Q: What is the target, and where does the binder sit?

A: It is an HTH Crp-type domain-containing protein, possibly just one domain of it. The site is mostly helical, with hydrophobic side chains bordered by charged ones.

Q: Here is the target sequence: MIKEKIKATYPDQFEEELLNEIDELGSLIEFKANDVMIDLNQFIKGMPILLSGAIKIMREDFDEGELLLYFLEKGDTCAMTMSCCLGDKQSKIRAVAETDGELVMIPVVKMDEWLARYASWRRFIFDSYHNRLDEMLVAIDNLAFNNMNERLKKYLLDVASINKGKVVMKTHQEIAYELNTSRVVISRLLKALEKEGFLQLNRNEITIHS

And here is the starting minibinder, 65 residues long: MDEEYKRFIEVAKEAAEKIKDKDPEVGKELEDLLKDMENAGDDYQKFGRYAMKVLEILEIIVAKQ

Here is the predicted structure of the unmutated complex.
Amino acid sequence: MIKEKIKATYPDQFEEELLNEIDELGSLIEFKANDVMIDLNQFIKGMPILLSGAIKIMREDFDEGELLLYFLEKGDTCAMTMSCCLGDKQSKIRAVAETDGELVMIPVVKMDEWLARYASWRRFIFDSYHNRLDEMLVAIDNLAFNNMNERLKKYLLDVASINKGKVVMKTHQEIAYELNTSRVVISRLLKALEKEGFLQLNRNEITIHS
Amino acid sequence: MDEEYKRFIEVAKEAAEKIKDKDPEVGKELEDLLKDMENAGDDYQKFGRYAMKVLEILEIIVAKQ
Repeated sequence: MIKEKIKATYPDQFEEELLNEIDELGSLIEFKANDVMIDLNQFIKGMPILLSGAIKIMREDFDEGELLLYFLEKGDTCAMTMSCCLGDKQSKIRAVAETDGELVMIPVVKMDEWLARYASWRRFIFDSYHNRLDEMLVAIDNLAFNNMNERLKKYLLDVASINKGKVVMKTHQEIAYELNTSRVVISRLLKALEKEGFLQLNRNEITIHS
Repeated sequence: MDEEYKRFIEVAKEAAEKIKDKDPEVGKELEDLLKDMENAGDDYQKFGRYAMKVLEILEIIVAKQ
């Protein structure tokens, strides 16, 4: 059952022997939008393989709260989950479902073993690590310019993409919280982006034109 | 060394260079980890663990803004 869901979601990704181990050791989990999948300071014993949906990864910011780092989607994995479990550390992230979805939870110790044993596993993990590295490089470039405008643009595009459309159903206050800034700053930037033609502001929604 | 591992190291070096201008101590820590990754060769478990540490450091830097 788990084996067939993995094969349907990740065709030709994993070696047969690895699929058998995933089927034996994995646990199928359904989640709903806004479910907290990992809370801060939890000890993590498993790592997810996403079958559907999206999970947002939030990290504690020392100023006032949490900062959205990225969204996990099908084909991604969370290196921080492995780091926390292998180091017996509490989680430094909160993972919250952005959408409904399903995942297979895998014991973390097995996943480290599989790096040695399976080329298909190494490809899966390092493709995910590389995607995250690319996102961190973009974030570092934005830090060098201290440009909230570019952070807002990326956020809006990411959220719209997750919904397979061009509409963002977030309030200005929700956006401000996730970007760790004030509602006033977000409202001002959104108006500027509307004047540029990047988006259109409507009641309770934002439509992206790009 | 695997092509994907070489690519990871090259992109991570770009990140380390950008960080070194603003935080030389963290930049050096990243450079040391990248050297350890190069020396890990085909030890995929060691390579993976160093890669996780690199990503963790980068995430912390981004989060501290």

How do they meet?

A: Binder helices 1 and 3 lie against target residues including Phe126, Tyr129, Leu133, Met136 and Ile140. All structures and binding effects here are model predictions, untested by experiment. Mutations always refer to the binder.

Q: What does p.Val11Ala do?

A: Predicted affinity stays about the same. Alanine in helix 1 still touches target Leu133, as valine does, so the extra methyl groups seem dispensable. The starting design stays.

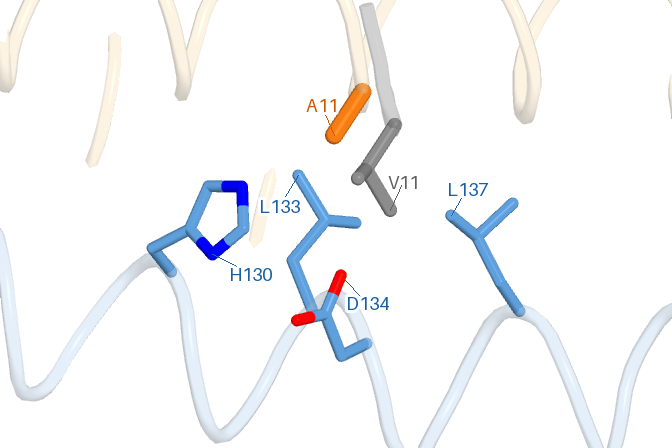
Position 11 with p.Val11Ala, near target Leu133 and Leu137, with the old side chain gray, the new one orange and target residues blue. Only one of the repeated predictions is pictured each time, with dashes for its possible hydrogen bonds; the discussion ignores those that don't recur across predictions.

Q: And p.Lys18Thr?

A: There is little change in predicted affinity. This helix 1 lysine lies against target Ile140 and forms a salt bridge with Asp141. Threonine gives up the bridge but touches target Ile140 and Ala144, which may compensate. It is not kept.

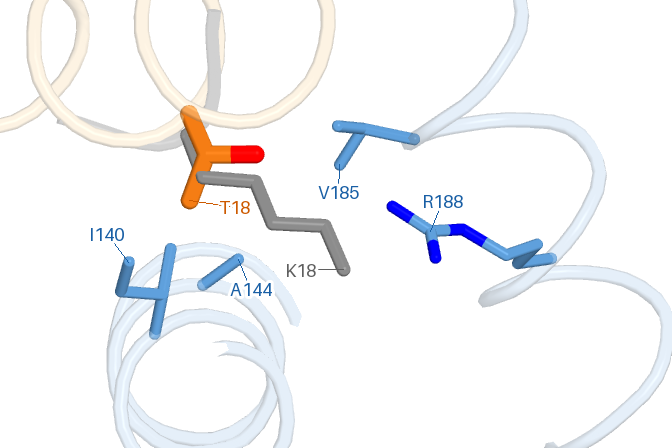
The p.Lys18Thr site near target Ile140 and Ala144, with the old binder laid onto the new pose.

Q: How does p.Gly48Asn fare?

A: Predicted affinity increases. Glycine in helix 3 only grazes target Phe126 and Tyr129, whereas asparagine rests against Leu115 and Tyr129 and hydrogen-bonds to that tyrosine. It probably fills unused space while finding a partner for its amide. This becomes the best design so far.

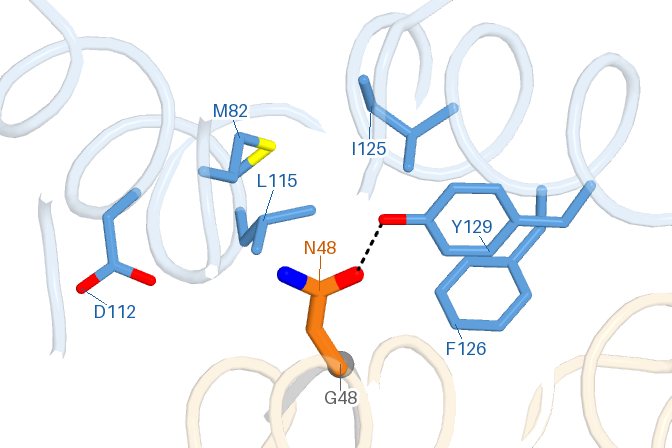
The p.Gly48Asn site with target Leu115, Phe126 and Tyr129.

Q: What happens with p.Lys22Leu on top of that?

A: It increases predicted affinity. At this helix 1 position, lysine touches target Phe145, while leucine contacts Leu143 and Asn147. A nonpolar side chain plausibly suits the neighboring leucine better than a charged one. The mutation is carried forward with Asn48.

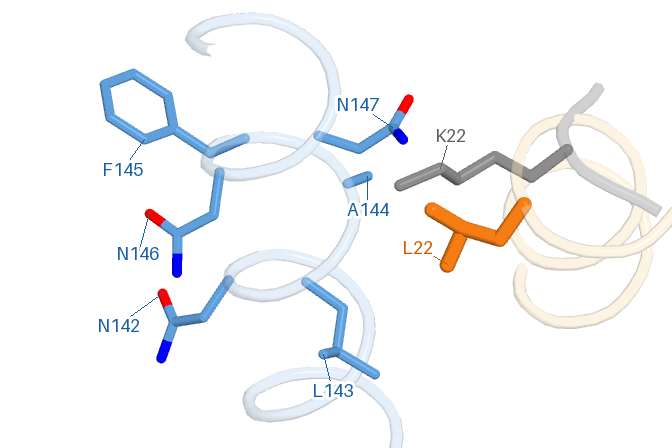
The p.Lys22Leu site with target Leu143, Phe145 and Asn147.

Q: What about p.Ile19Pro together with p.Gln45Thr?

A: Predicted affinity decreases. Proline keeps isoleucine's contact with target Ile140, but it lacks a backbone NH and may distort helix 1; neighboring binder Lys18 loses its salt bridge to target Asp141. In helix 3, threonine touches target Asp112 without glutamine's hydrogen bonds to it. Either mutation could be responsible, and both are dropped.

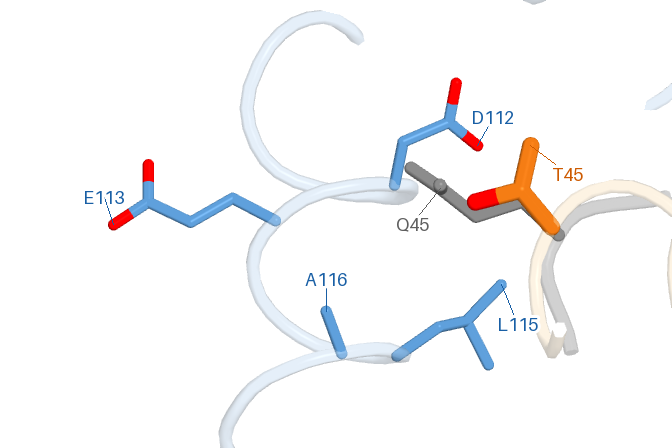
The p.Gln45Thr site with target Asp112, Leu115 and Ala116.

Q: Does p.Arg7Lys make a difference?

A: Hardly any, in predicted affinity. Arginine in helix 1 hydrogen-bonds to target His130 and pairs with Asp134, while lysine only leans on His130. Those polar links apparently add little, perhaps because water competes for them. Arg7 stays.

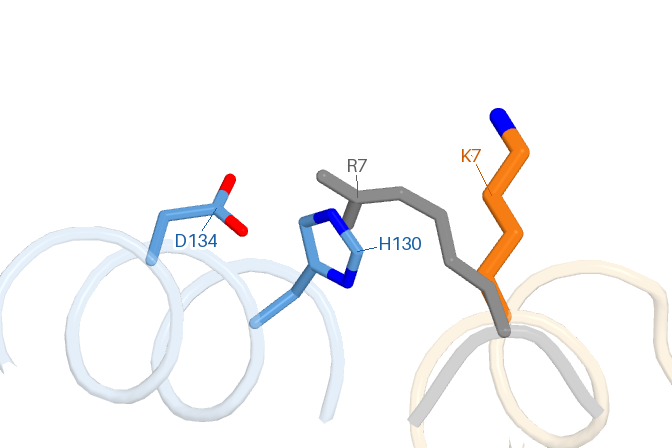
The p.Arg7Lys site with target His130 and Asp134.

Q: How about p.Asp2Gly with p.Leu58Tyr?

A: Predicted affinity decreases sharply. Glycine in the opening loop loses aspartate's salt bridge to target Arg122. In helix 3, leucine sits against target Met136, whereas tyrosine meets Leu133 and Ile140 instead, and binder Glu59 loses its bridge to target Arg132. The bulky ring may disturb the fit, though the pair cannot assign blame. Neither is kept.

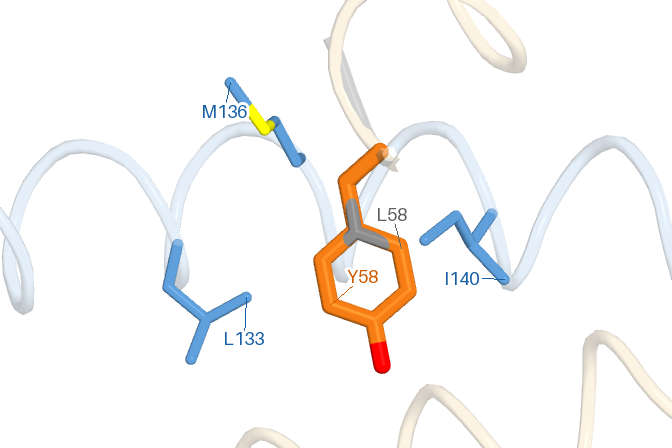
The p.Leu58Tyr site with target Leu133, Met136 and Ile140.

Q: And p.Glu56Ile with p.Leu58Gln?

A: This helix 3 pair decreases predicted affinity. Isoleucine keeps glutamate's contact with target Met80 and adds Ala79, but cannot form its salt bridge with Arg59. Glutamine, like leucine, touches target Met136, yet brings a polar amide to a hydrophobic surface. Either cost could explain the result, and the variant is set aside.

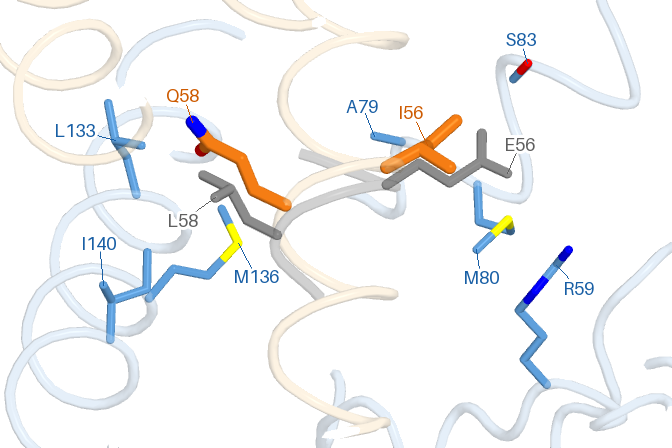
The p.Glu56Ile and p.Leu58Gln sites with target Arg59, Ala79, Met80 and Met136.

Q: What comes of p.Met52Val?

A: Predicted affinity holds roughly steady. Valine in helix 3 retains methionine's contacts with target Ala79, Met82 and Ser83, and also touches Tyr129. A shorter hydrophobic side chain seems to cover this patch adequately. Met52 remains.

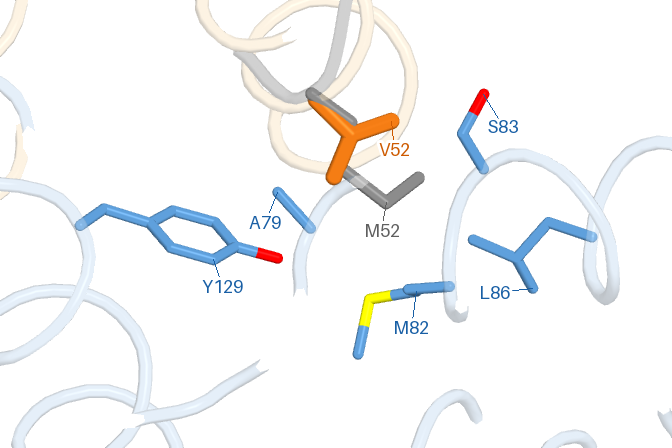
The p.Met52Val site with target Ala79, Met82, Ser83 and Tyr129.

Q: And p.Ile60Val?

A: The variant is about level in predicted affinity. Trimming this helix 3 side chain preserves contact with target Arg59 but loses Met80. Binder Glu59 picks up that target methionine, possibly offsetting the loss. The best design so far is unchanged.

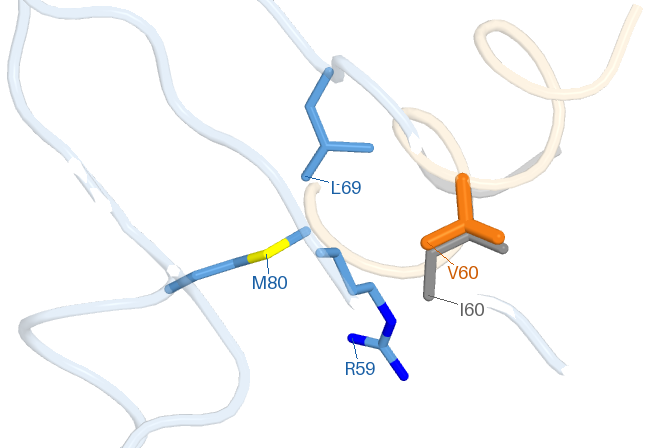
The p.Ile60Val site with target Arg59 and Met80.

Q: What does p.Tyr5Gln do alongside p.Val11Ala?

A: Together they increase predicted affinity. Tyrosine contacts target Arg122 and Phe126, and glutamine keeps only Phe126. Alanine preserves valine's contact with target Leu133. Nearby, binder Arg7 loses its hydrogen bond to target His130 and gains a salt bridge with Asp127.

Smaller side chains may let helix 1 settle differently, but the contacts offer no clear explanation. Ala11 alone was neutral in the starting design, which hints at a role for Gln5 without isolating it. Both join Leu22 and Asn48 in the best design so far.

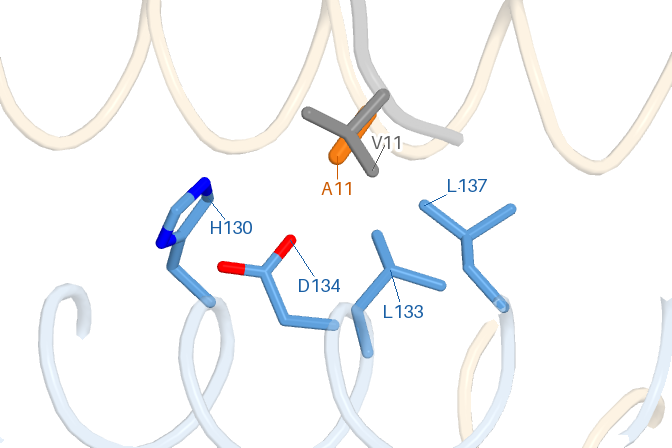
The p.Val11Ala site in this variant, with target His130, Leu133 and Leu137.

Q: How does p.Gln45Asn compare?

A: Predicted affinity is essentially unchanged. The shorter amide in helix 3 still touches target Asp112 but loses glutamine's hydrogen bonds to it. Those bonds therefore look dispensable, which shifts suspicion toward Pro19 in the earlier variant containing Thr45. Gln45 is retained.

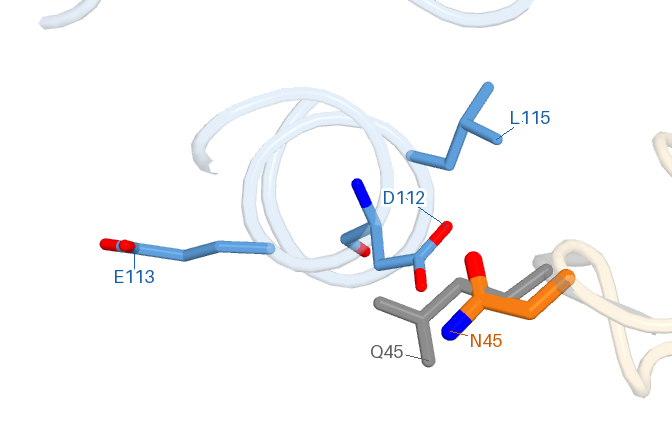
The p.Gln45Asn site with target Asp112, Glu113 and Leu115.

Q: What about p.Ile61Phe?

A: It leaves predicted affinity much as it is. Both side chains, late in helix 3, merely brush target Leu143, so the ring seems to find little extra surface to bury. It is not adopted.

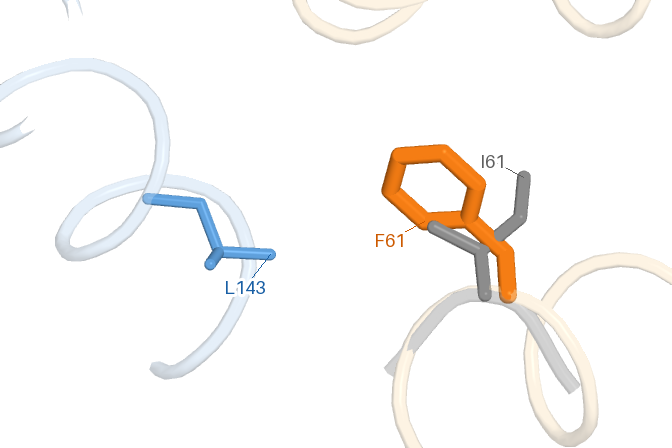
The p.Ile61Phe site with target Leu143.

Q: And p.Glu4Met?

A: No clear shift in predicted affinity follows. Glutamate in helix 1 touches target Arg123 and sits near the like-charged Asp127. Methionine contacts both without that repulsion, but binder Arg7 loses its bridge to target Asp127, so the effects may cancel. Glu4 stays.

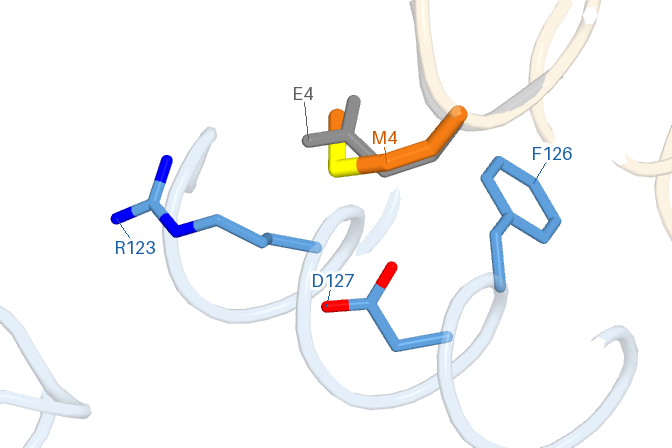
The p.Glu4Met site with target Arg123 and Asp127.

Q: What if p.Glu4Ser comes with p.Glu59Asp?

A: Predicted affinity stays about where it is. Serine removes the negative charge near target Asp127 and touches Phe126 instead of Arg123. In helix 3, aspartate keeps glutamate's contacts with target Tyr70 and Met136, adding Leu69 and a salt bridge with Arg132. The contacts do not explain why this brings no gain. Neither is carried forward.

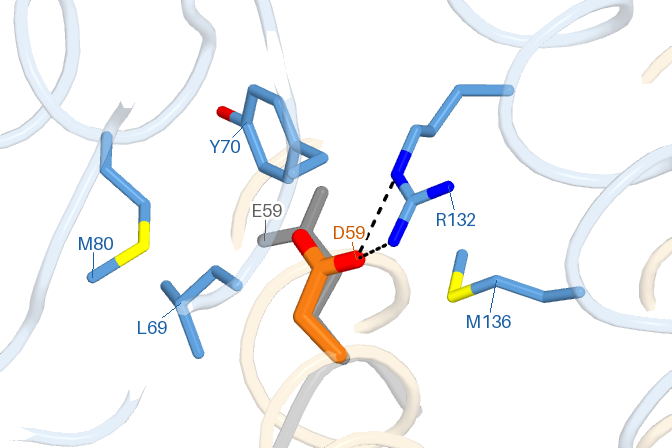
The p.Glu59Asp site with target Leu69, Tyr70, Arg132 and Met136.

Q: How do p.Ala15Ile and p.Arg49Lys fare together?

A: Their net effect on predicted affinity is negligible. Isoleucine in helix 1 packs against target Leu133, Leu137 and Ile140, which alanine scarcely reaches. Lysine in helix 3 finds no lasting partner, whereas arginine contacts target Leu86 and pairs with Asp112. A hydrophobic gain may balance that loss, or both may matter little. The pair is not kept.

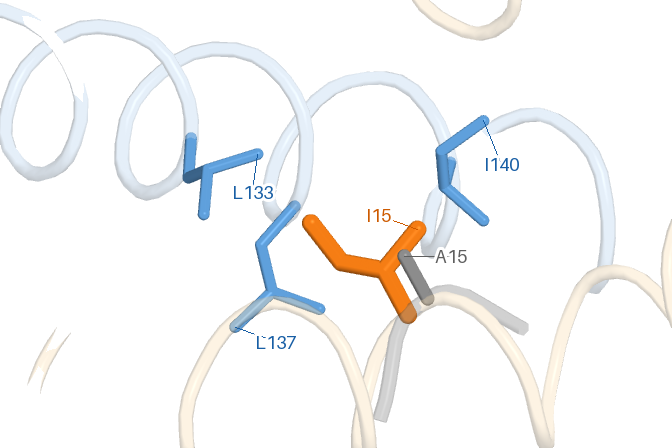
The p.Ala15Ile site with target Leu133, Leu137 and Ile140.

Q: What does p.Asp2Thr do?

A: Predicted affinity barely moves. Threonine in the opening loop gives up the salt bridge with target Arg122 and makes no stable contact in its place. Since that loss is tolerated, Tyr58 is the likelier cause of the earlier sharp decrease, although glycine could have effects of its own. Asp2 remains.

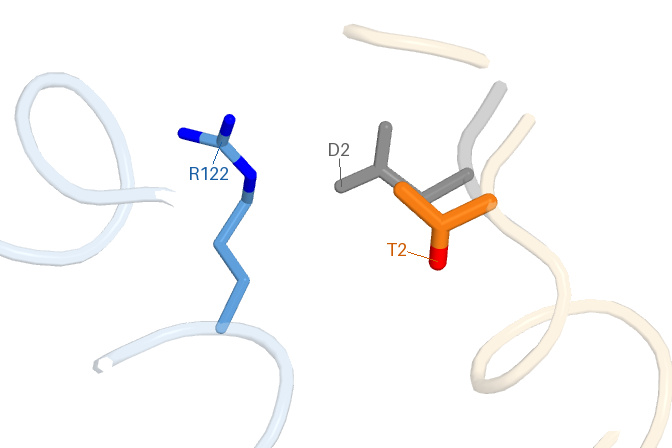
The p.Asp2Thr site with target Arg122.

Q: Which design is best overall?

A: The one carrying p.Tyr5Gln, p.Val11Ala, p.Lys22Leu and p.Gly48Asn. Its predicted affinity is far higher than the starting design's, and its interface is modelled with confidence.

Its sequence is: MDEEQKRFIEAAKEAAEKIKDLDPEVGKELEDLLKDMENAGDDYQKFNRYAMKVLEILEIIVAKQ

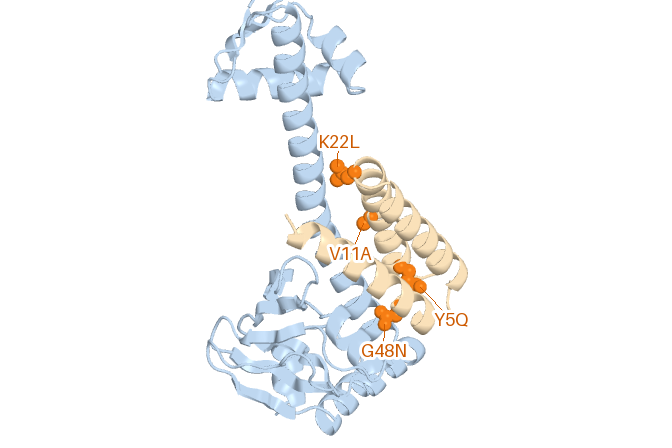
The whole final complex, with the target pale blue, the binder pale orange and side chains that differ from the start shown as orange spheres.

Q: What does this target want from a binder?

A: The predictions favor a largely hydrophobic face across two helices. Binder Phe8, Phe47, Met52 and Leu55 cover the region around target Met82, Phe126, Tyr129 and Leu133, while binder Ile19, Leu58 and Val62 cover target Met136 and Ile140. Several of these positions were never varied, so their role rests on contacts alone.

The clearest preferences are asparagine at binder position 48, hydrogen-bonding to target Tyr129, and leucine at 22, near target Leu143 and Asn147. Gln5 and Ala11 are favored as a pair, and position 52 accepts valine as well as methionine. Individual polar links from binder positions 2, 7, 18 and 45 can be lost at little predicted cost.

The predictions argue for keeping Leu58 rather than a bulky or polar replacement, avoiding proline at 19 within helix 1, and being cautious about removing the charge of Glu56 near target Arg59. Each of those warnings is an inference from paired mutations.